Editing a minibinder against a Maricaulis STAS/SEC14 domain-containing protein

The starting design is a 78-residue minibinder that lays its first two helices against a STAS/SEC14 domain-containing protein from Maricaulis. All structures and binding effects here are computed from a model's assessment of the interface, and none is measured.

Target, possibly one domain of the protein: MAQAYSMEGFEIRIDGNVLEMRTEGMRTSEMATDPGRSFQSFLNNTDVRGILFDVRGAHYKFTDIEWDERARLLGRLCHHVPTAIISRPDQSAQIARIVEQIEIRGGMALACRSRRSARDWIDTLTETNPTG

Starting design: MSEEEKIEAAVRLFRIAREEGVMSVGAIAQIARKFGFRLTREEWVEVGRRMAEILGDRDPSDEEFMRLFFRILREVAR

This is the structural model for those sequences.
């Protein structure tokens, strides 16, 4: 089973049962379709304990409606495990939409600035609840 | 998990969210839910009111903040 997948401006990998997805460059809503399918395939085929998005290198060209749709999709896909999103300060409004959609579904999410913080947060949440 | 272990984990989560994360009302609520507290909107408003009343303009340590937060959670959530 694949432990990594990569295409232009997009990479998925598994690291210590954490599903990590990194995006870079200009990203339109049309370009998000294939990465979305790949992400879902990895989720379906891997028993992950957390999800990490690194969007610091991405420059999204989404309308407000497209952001709403993406946020709802990620809320549906990511609410069952801790999800950390590594982002730039200028992305805060967009990332807050995603965090909100995860949270309203009962999930746990953090927007942060570094991979170290993202992993520390996920690790703390999954280490303090080993039976559940 | 002992009460002290819960406080230590909560402080670590709060510190991460404050120092290198984007602090949000949701981040505080997530810590509460992780440790078994599920509050209504009205209860969250009351928690916030009590926190503000006790803290005023002070800038408590992460540990002081989390200990107060859990104390108030227990009082409000019953």

On the binder's first helix, Leu13 rests against target Trp121, Thr124 and Leu125, Ile16 meets target Ser117, Asp120 and Trp121, and Glu20 hydrogen bonds to target Ser117. On its second helix, Gln30 hydrogen bonds to target Glu103 and the Ala109 backbone, while Lys34 lies against target Met108 and Leu125, bonding to the latter's backbone. Each candidate is made from, and compared with, the best design so far, called the working design.

Leu13Ile/Arg33Lys is predicted to be detrimental to binding. Binder Leu13 sits against the target's Trp121 helix, whereas Arg33 only grazes target Gly106. The candidate cannot be placed reliably, so its contacts are unknown. Isoleucine branches closer to the backbone than leucine and may fit poorly, but either edit could be responsible.

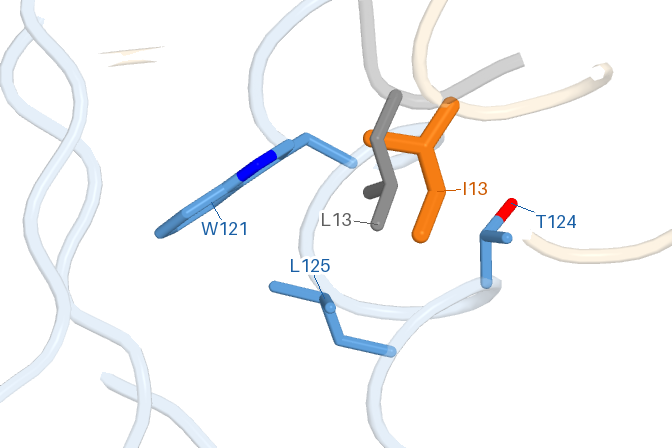
Leu13Ile, with the old side chain gray, the new one orange, and target Trp121, Thr124 and Leu125 blue. Each close-up shows one of several predicted models, with close polar atoms joined by dashes; the discussion ignores those that don't recur across predictions.

After Ile16Leu/Glu20Lys, predicted binding deteriorates, and no dependable arrangement emerges. One edit reshapes the side chain against target Trp121, and the other reverses the charge of the group bonded to target Ser117. Their effects cannot be separated.

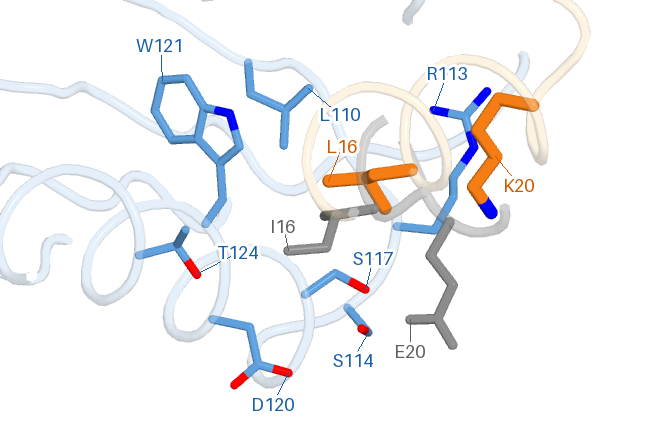
Ile16Leu/Glu20Lys laid onto the earlier design's pose, near target Ser117, Asp120 and Trp121.

Bearing Glu20Met alone, the binder is expected to bind less strongly. Its placement becomes uncertain. Methionine keeps a long side chain but lacks the carboxylate that accepts a hydrogen bond from target Ser117, suggesting that length is not enough here.

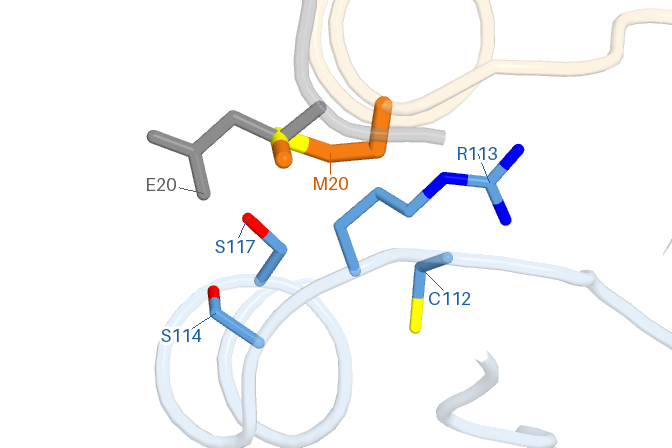
Glu20Met beside target Cys112, Arg113, Ser114 and Ser117.

Next to the working design, the Leu13Tyr candidate is predicted to bind worse. There is no trustworthy complex to inspect, but a large aromatic ring may not fit where leucine nestles against target Trp121, Thr124 and Leu125.

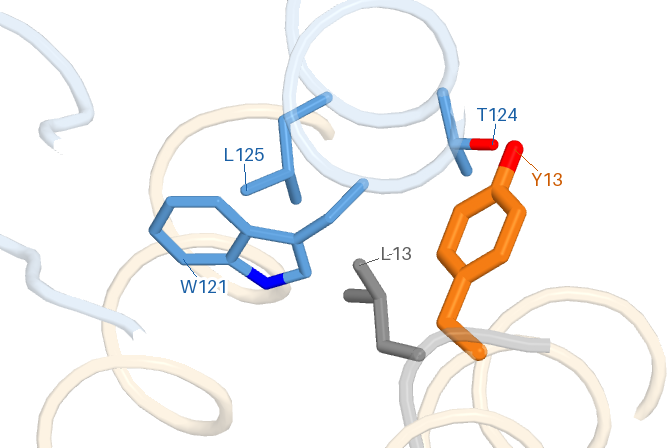
Leu13Tyr beside target Trp121, Thr124 and Leu125.

According to the model, Gln30Glu/Lys34Pro likely diminishes binding, and the binder's position is unresolved. Glutamate puts a negative charge where glutamine bonded to acidic target Glu103. Proline cannot make lysine's bond to the target Leu125 backbone and tends to disrupt helices. Either could hurt.

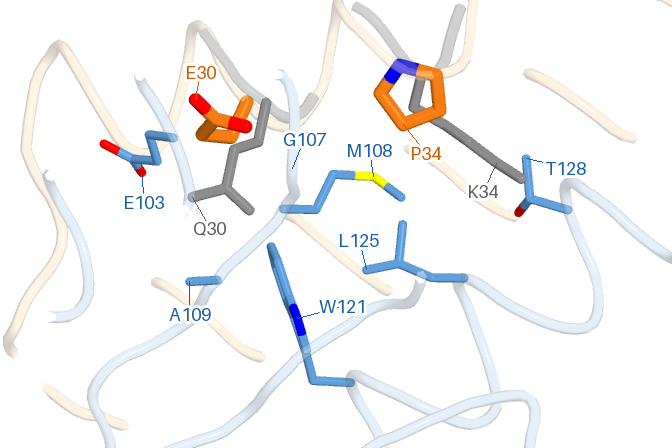
Gln30Glu/Lys34Pro with target Glu103, Met108, Ala109 and Leu125.

Ala27Lys against the working design gives a large predicted advantage to the candidate. Alanine, on the binder's second helix, hardly reaches target Glu103. Lysine forms a salt bridge with it and hydrogen bonds to the target Ala109 backbone, so its length and charged tip probably supply an anchor. Binder Arg12 also gains a salt bridge to target Glu127. The edit is carried forward.

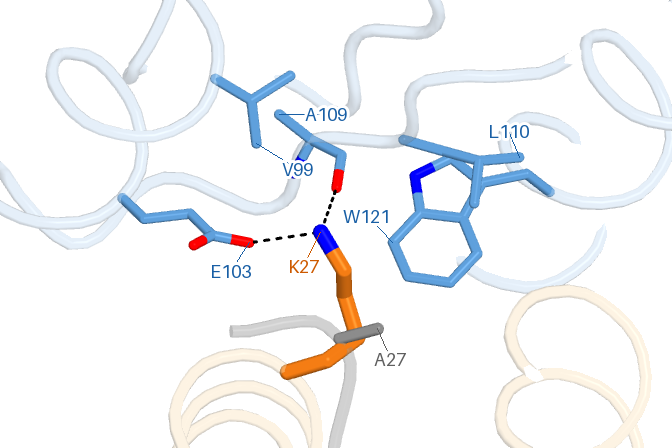
Ala27Lys with target Glu103, Ala109 and Trp121.

Applied to this binder, Val22Ile/Lys27Ala is predicted to be very detrimental. Binder Val22, in the loop between the first two helices, only brushes target Leu110 and Ala111. The candidate has no reliable placement, and removing lysine's bonds is the natural suspect, although the loop edit may contribute.

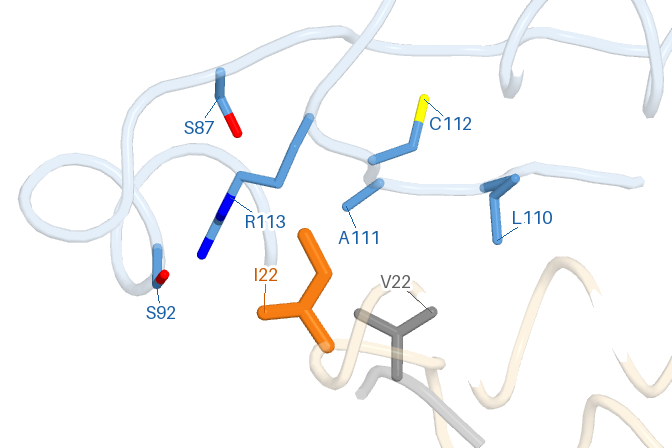
Val22Ile near target Leu110, Ala111, Cys112 and Arg113.

With Val22Met/Lys27Tyr, modelled binding deteriorates sharply. Methionine settles against target Val99, Leu110 and Ala111, and tyrosine hydrogen bonds to target Trp121. These new contacts apparently do not make up for losing lysine's links to target Glu103 and Ala109, though neither edit is tested alone.

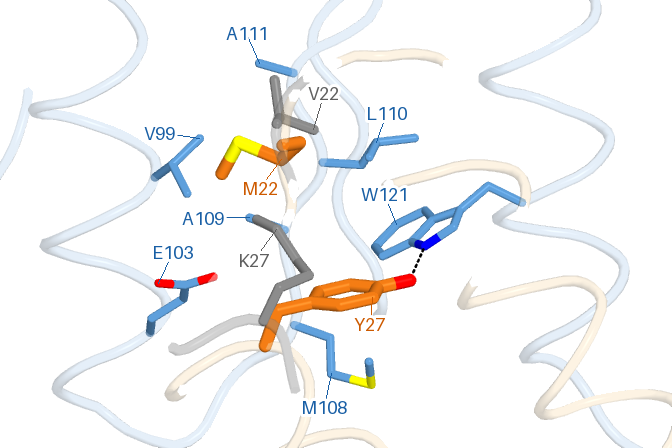
Val22Met/Lys27Tyr with target Val99, Glu103, Leu110 and Trp121.

Carrying Gly26Arg/Gln30Ser, the binder is predicted to bind more strongly. Glycine, on the second helix, has no lasting target contact, while arginine forms a salt bridge with target Glu100 and lies along Glu103. Serine keeps glutamine's contact with target Met108 but leaves Glu103. More positive charge plausibly suits this acidic patch, and the smaller serine may make room. Both edits join the working design.

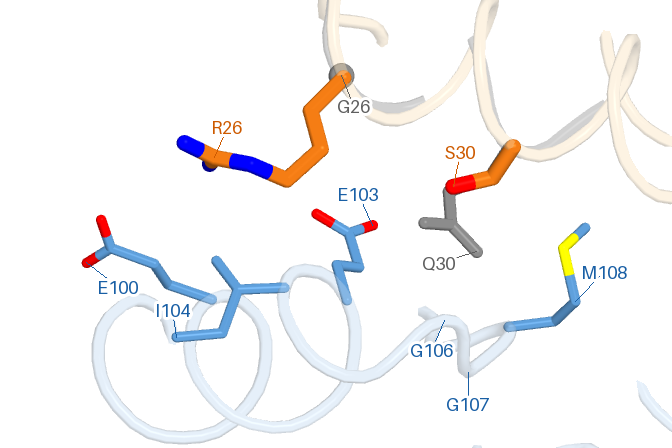
Gly26Arg/Gln30Ser with target Glu100, Glu103 and Met108.

Compared with that design, Ala17Leu/Lys27Ala is computed to bind worse. On the first helix, leucine reaches target Trp121 where alanine only skimmed Leu110. Binder position 27, however, loses its salt bridge, its backbone hydrogen bond and its own contact with Trp121. The added hydrophobic contact seems a poor exchange.

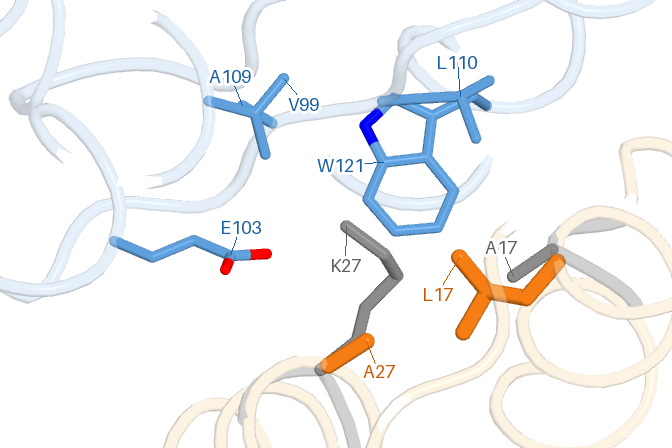
Ala17Leu/Lys27Ala with target Glu103, Ala109, Leu110 and Trp121.

The model indicates that Arg26Leu/Ser30Val likely weakens binding. Both new side chains touch target Glu103, and valine retains the Met108 contact, but the salt bridge to target Glu100 disappears. Covering an acidic surface with hydrocarbon is probably less favorable than pairing its charge.

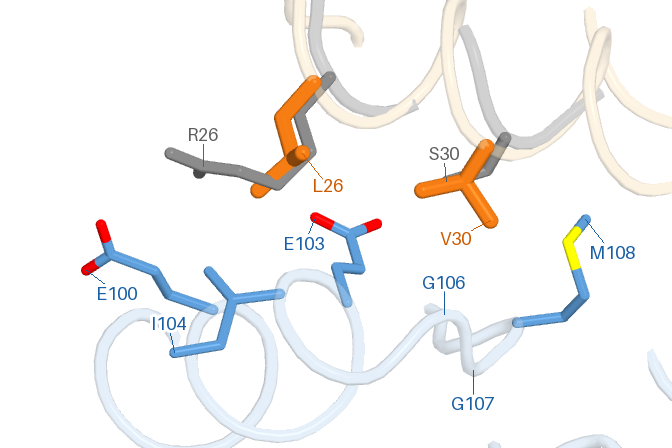
Arg26Leu/Ser30Val with target Glu100, Glu103 and Met108.

Between Glu20His and the working design, the predicted advantage lies heavily with the working design. There, binder Glu20 touches target Cys112 and hydrogen bonds to both Ser117 and the Arg113 backbone. Histidine keeps only the Ser117 contacts. Binder Ile16 also loses target Leu110, although Lys34 gains contacts with target Asn129 and the Leu125 backbone. Glutamate's ability to span the target's loop and helix appears important.

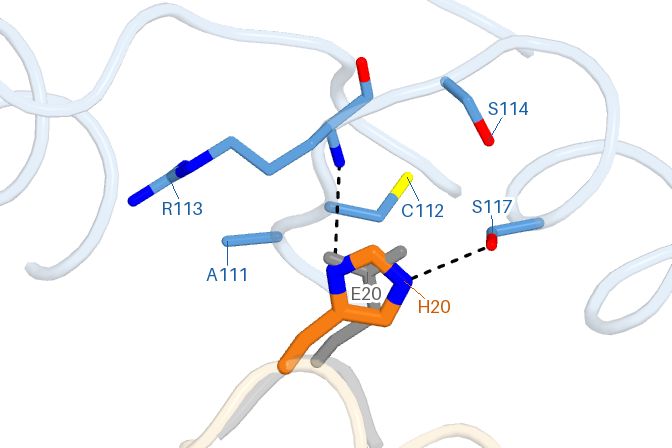
Glu20His beside target Cys112, Arg113 and Ser117.

Glu8Arg is predicted to be roughly neutral for binding. Neither side chain at this first-helix position keeps contact with the target. Binder Arg26 picks up a salt bridge to target Glu103 without evident benefit, and the edit is not kept.

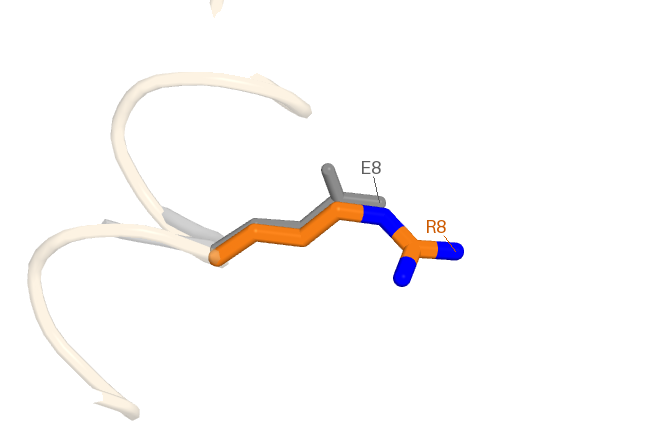
Glu8Arg, with no target residue close enough to be drawn.

Following Glu20Asp/Phe35Val, computed binding falls steeply, and the complex is too uncertain to read. Aspartate keeps the charge but may be too short to span target Arg113 and Ser117. Valine also removes the second-helix ring that rests on target Thr128, so the loss cannot be assigned to length alone.

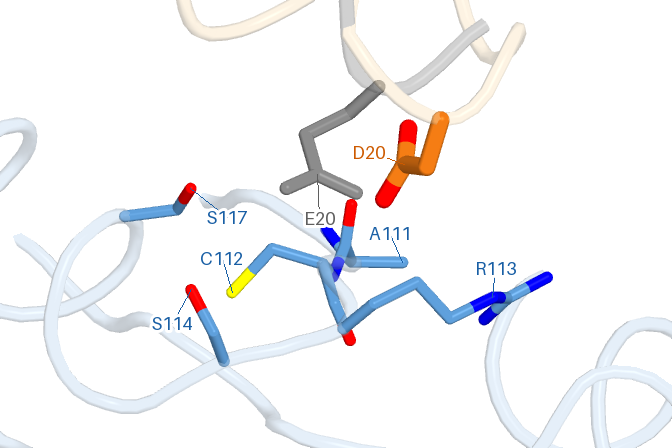
Glu20Asp beside target Cys112, Arg113 and Ser117.

With Arg12Ser/Glu20Asn, the binder is expected to bind far less strongly. No convincing placement is found. Serine shortens a side chain that lay against target Thr124, and asparagine offers target Arg113 and Ser117 a shorter, uncharged partner. Both changes may matter.

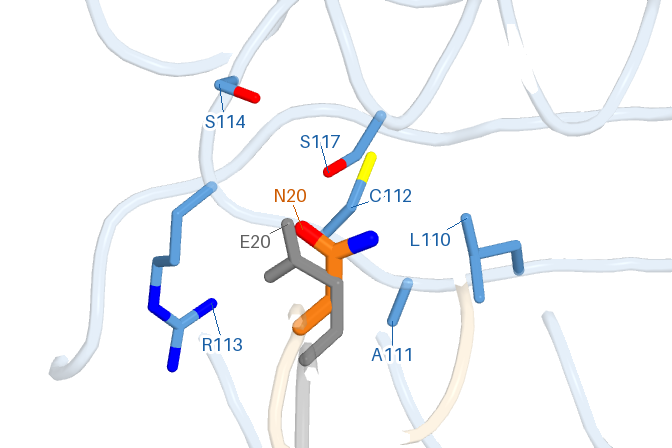
Glu20Asn laid onto the earlier design's pose, near target Cys112, Arg113 and Ser117.

Set beside the working design, Lys34Val binds worse in the prediction. Valine keeps lysine's contact with target Leu125 and adds Met108, so the contacts do not explain the result. Its weak preference for helices is one possible cause.

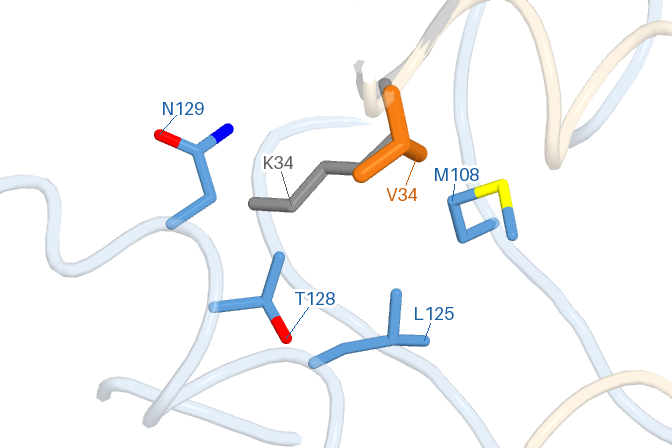
Lys34Val with target Met108, Leu125, Thr128 and Asn129.

From what the model says, Leu13Arg/Lys27Phe likely diminishes binding greatly. The candidate cannot be positioned with confidence. It puts a charge against the largely hydrophobic patch at target Trp121 and Leu125, and a nonpolar ring where target Glu103 had a charged partner. Both look like mismatches.

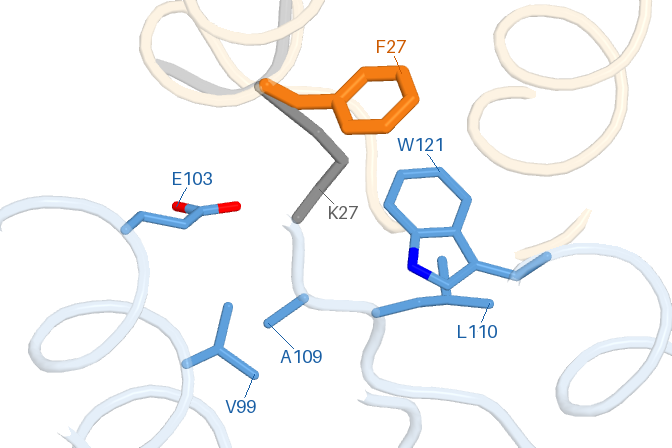
Lys27Phe laid onto the earlier design's pose, near target Glu103, Ala109 and Trp121.

Met23Leu/Lys34His versus the working design gives the predicted advantage to the candidate. Where lysine touched only target Leu125, histidine lies against Met108, Leu125 and Thr128 and hydrogen bonds to Thr128. A compact polar ring plausibly suits this mixed surface. Binder Arg26 also gains a salt bridge with target Glu103. Binder loop position 23 has no persistent target contact before or after, but could act indirectly, so the credit belongs to the pair. Both edits are kept.

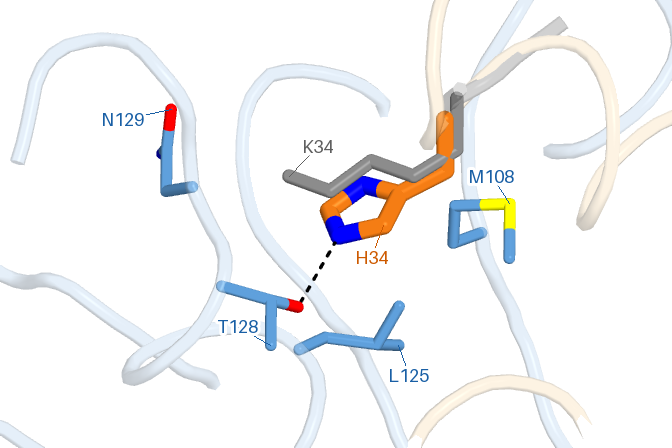
Lys34His with target Met108, Leu125, Thr128 and Asn129.

Glu20Gly/Arg26Glu is predicted to be strongly detrimental to binding. Glycine gives up the hydrogen bonds to target Arg113 and Ser117. Glutamate at binder position 26 scarcely meets target Glu103, probably being repelled where arginine formed a salt bridge. Binder Ile16 and Lys27 also lose target Leu110 and Trp121 respectively, although Arg12 gains a hydrogen bond to target Thr124.

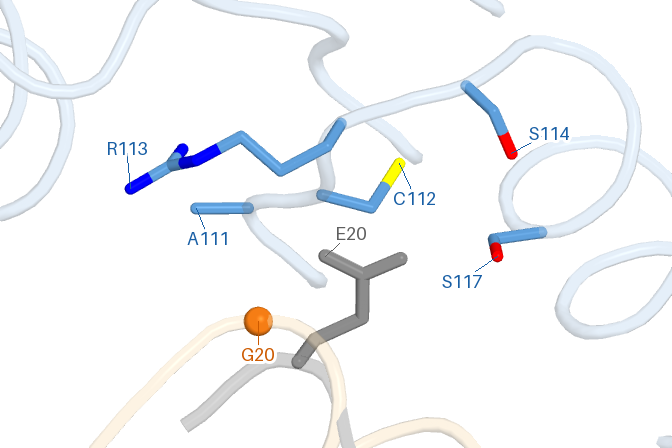
Glu20Gly beside target Ala111, Arg113 and Ser117.

The best design overall carries Met23Leu/Gly26Arg/Ala27Lys/Gln30Ser/Lys34His. It is predicted to bind far better than the starting design, with a confidently modelled interface.

Final design: MSEEEKIEAAVRLFRIAREEGVLSVRKIASIARHFGFRLTREEWVEVGRRMAEILGDRDPSDEEFMRLFFRILREVAR

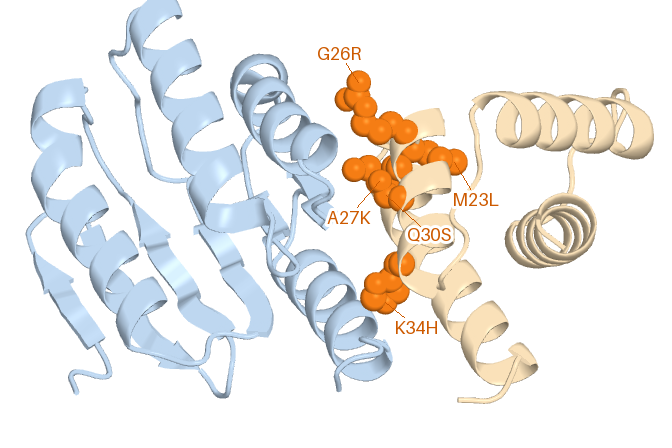
The whole final complex, with the target pale blue, the binder pale orange, and side chains that differ from the start as orange spheres.

The predictions favor long, positively charged side chains facing target Glu100 and Glu103. Binder Lys27 has the clearest support, pairing with target Glu103 while reaching the Ala109 backbone. Binder Arg26 with a small Ser30 is favored as a pair. Charge seems to need a partner, since adding it at binder position 8 changes little.

Along the target's Trp121 helix, the predictions favor keeping the binder's aliphatic Leu13 and Ile16, with Glu20 linking target Ser117 to the Arg113 backbone. At the other end of that helix, they favor binder His34, introduced together with Leu23, with Phe35 retained beside it against target Thr128.

They argue against replacing binder Glu20 or Lys27, changing the shape or polarity of Leu13, putting acidic or purely hydrophobic residues at binder positions 26 and 30, and using valine or proline at 34, though several of these warnings rest on paired edits. Extra contacts alone do not reliably improve predicted binding, particularly when a well-placed salt bridge or hydrogen bond is lost along the way.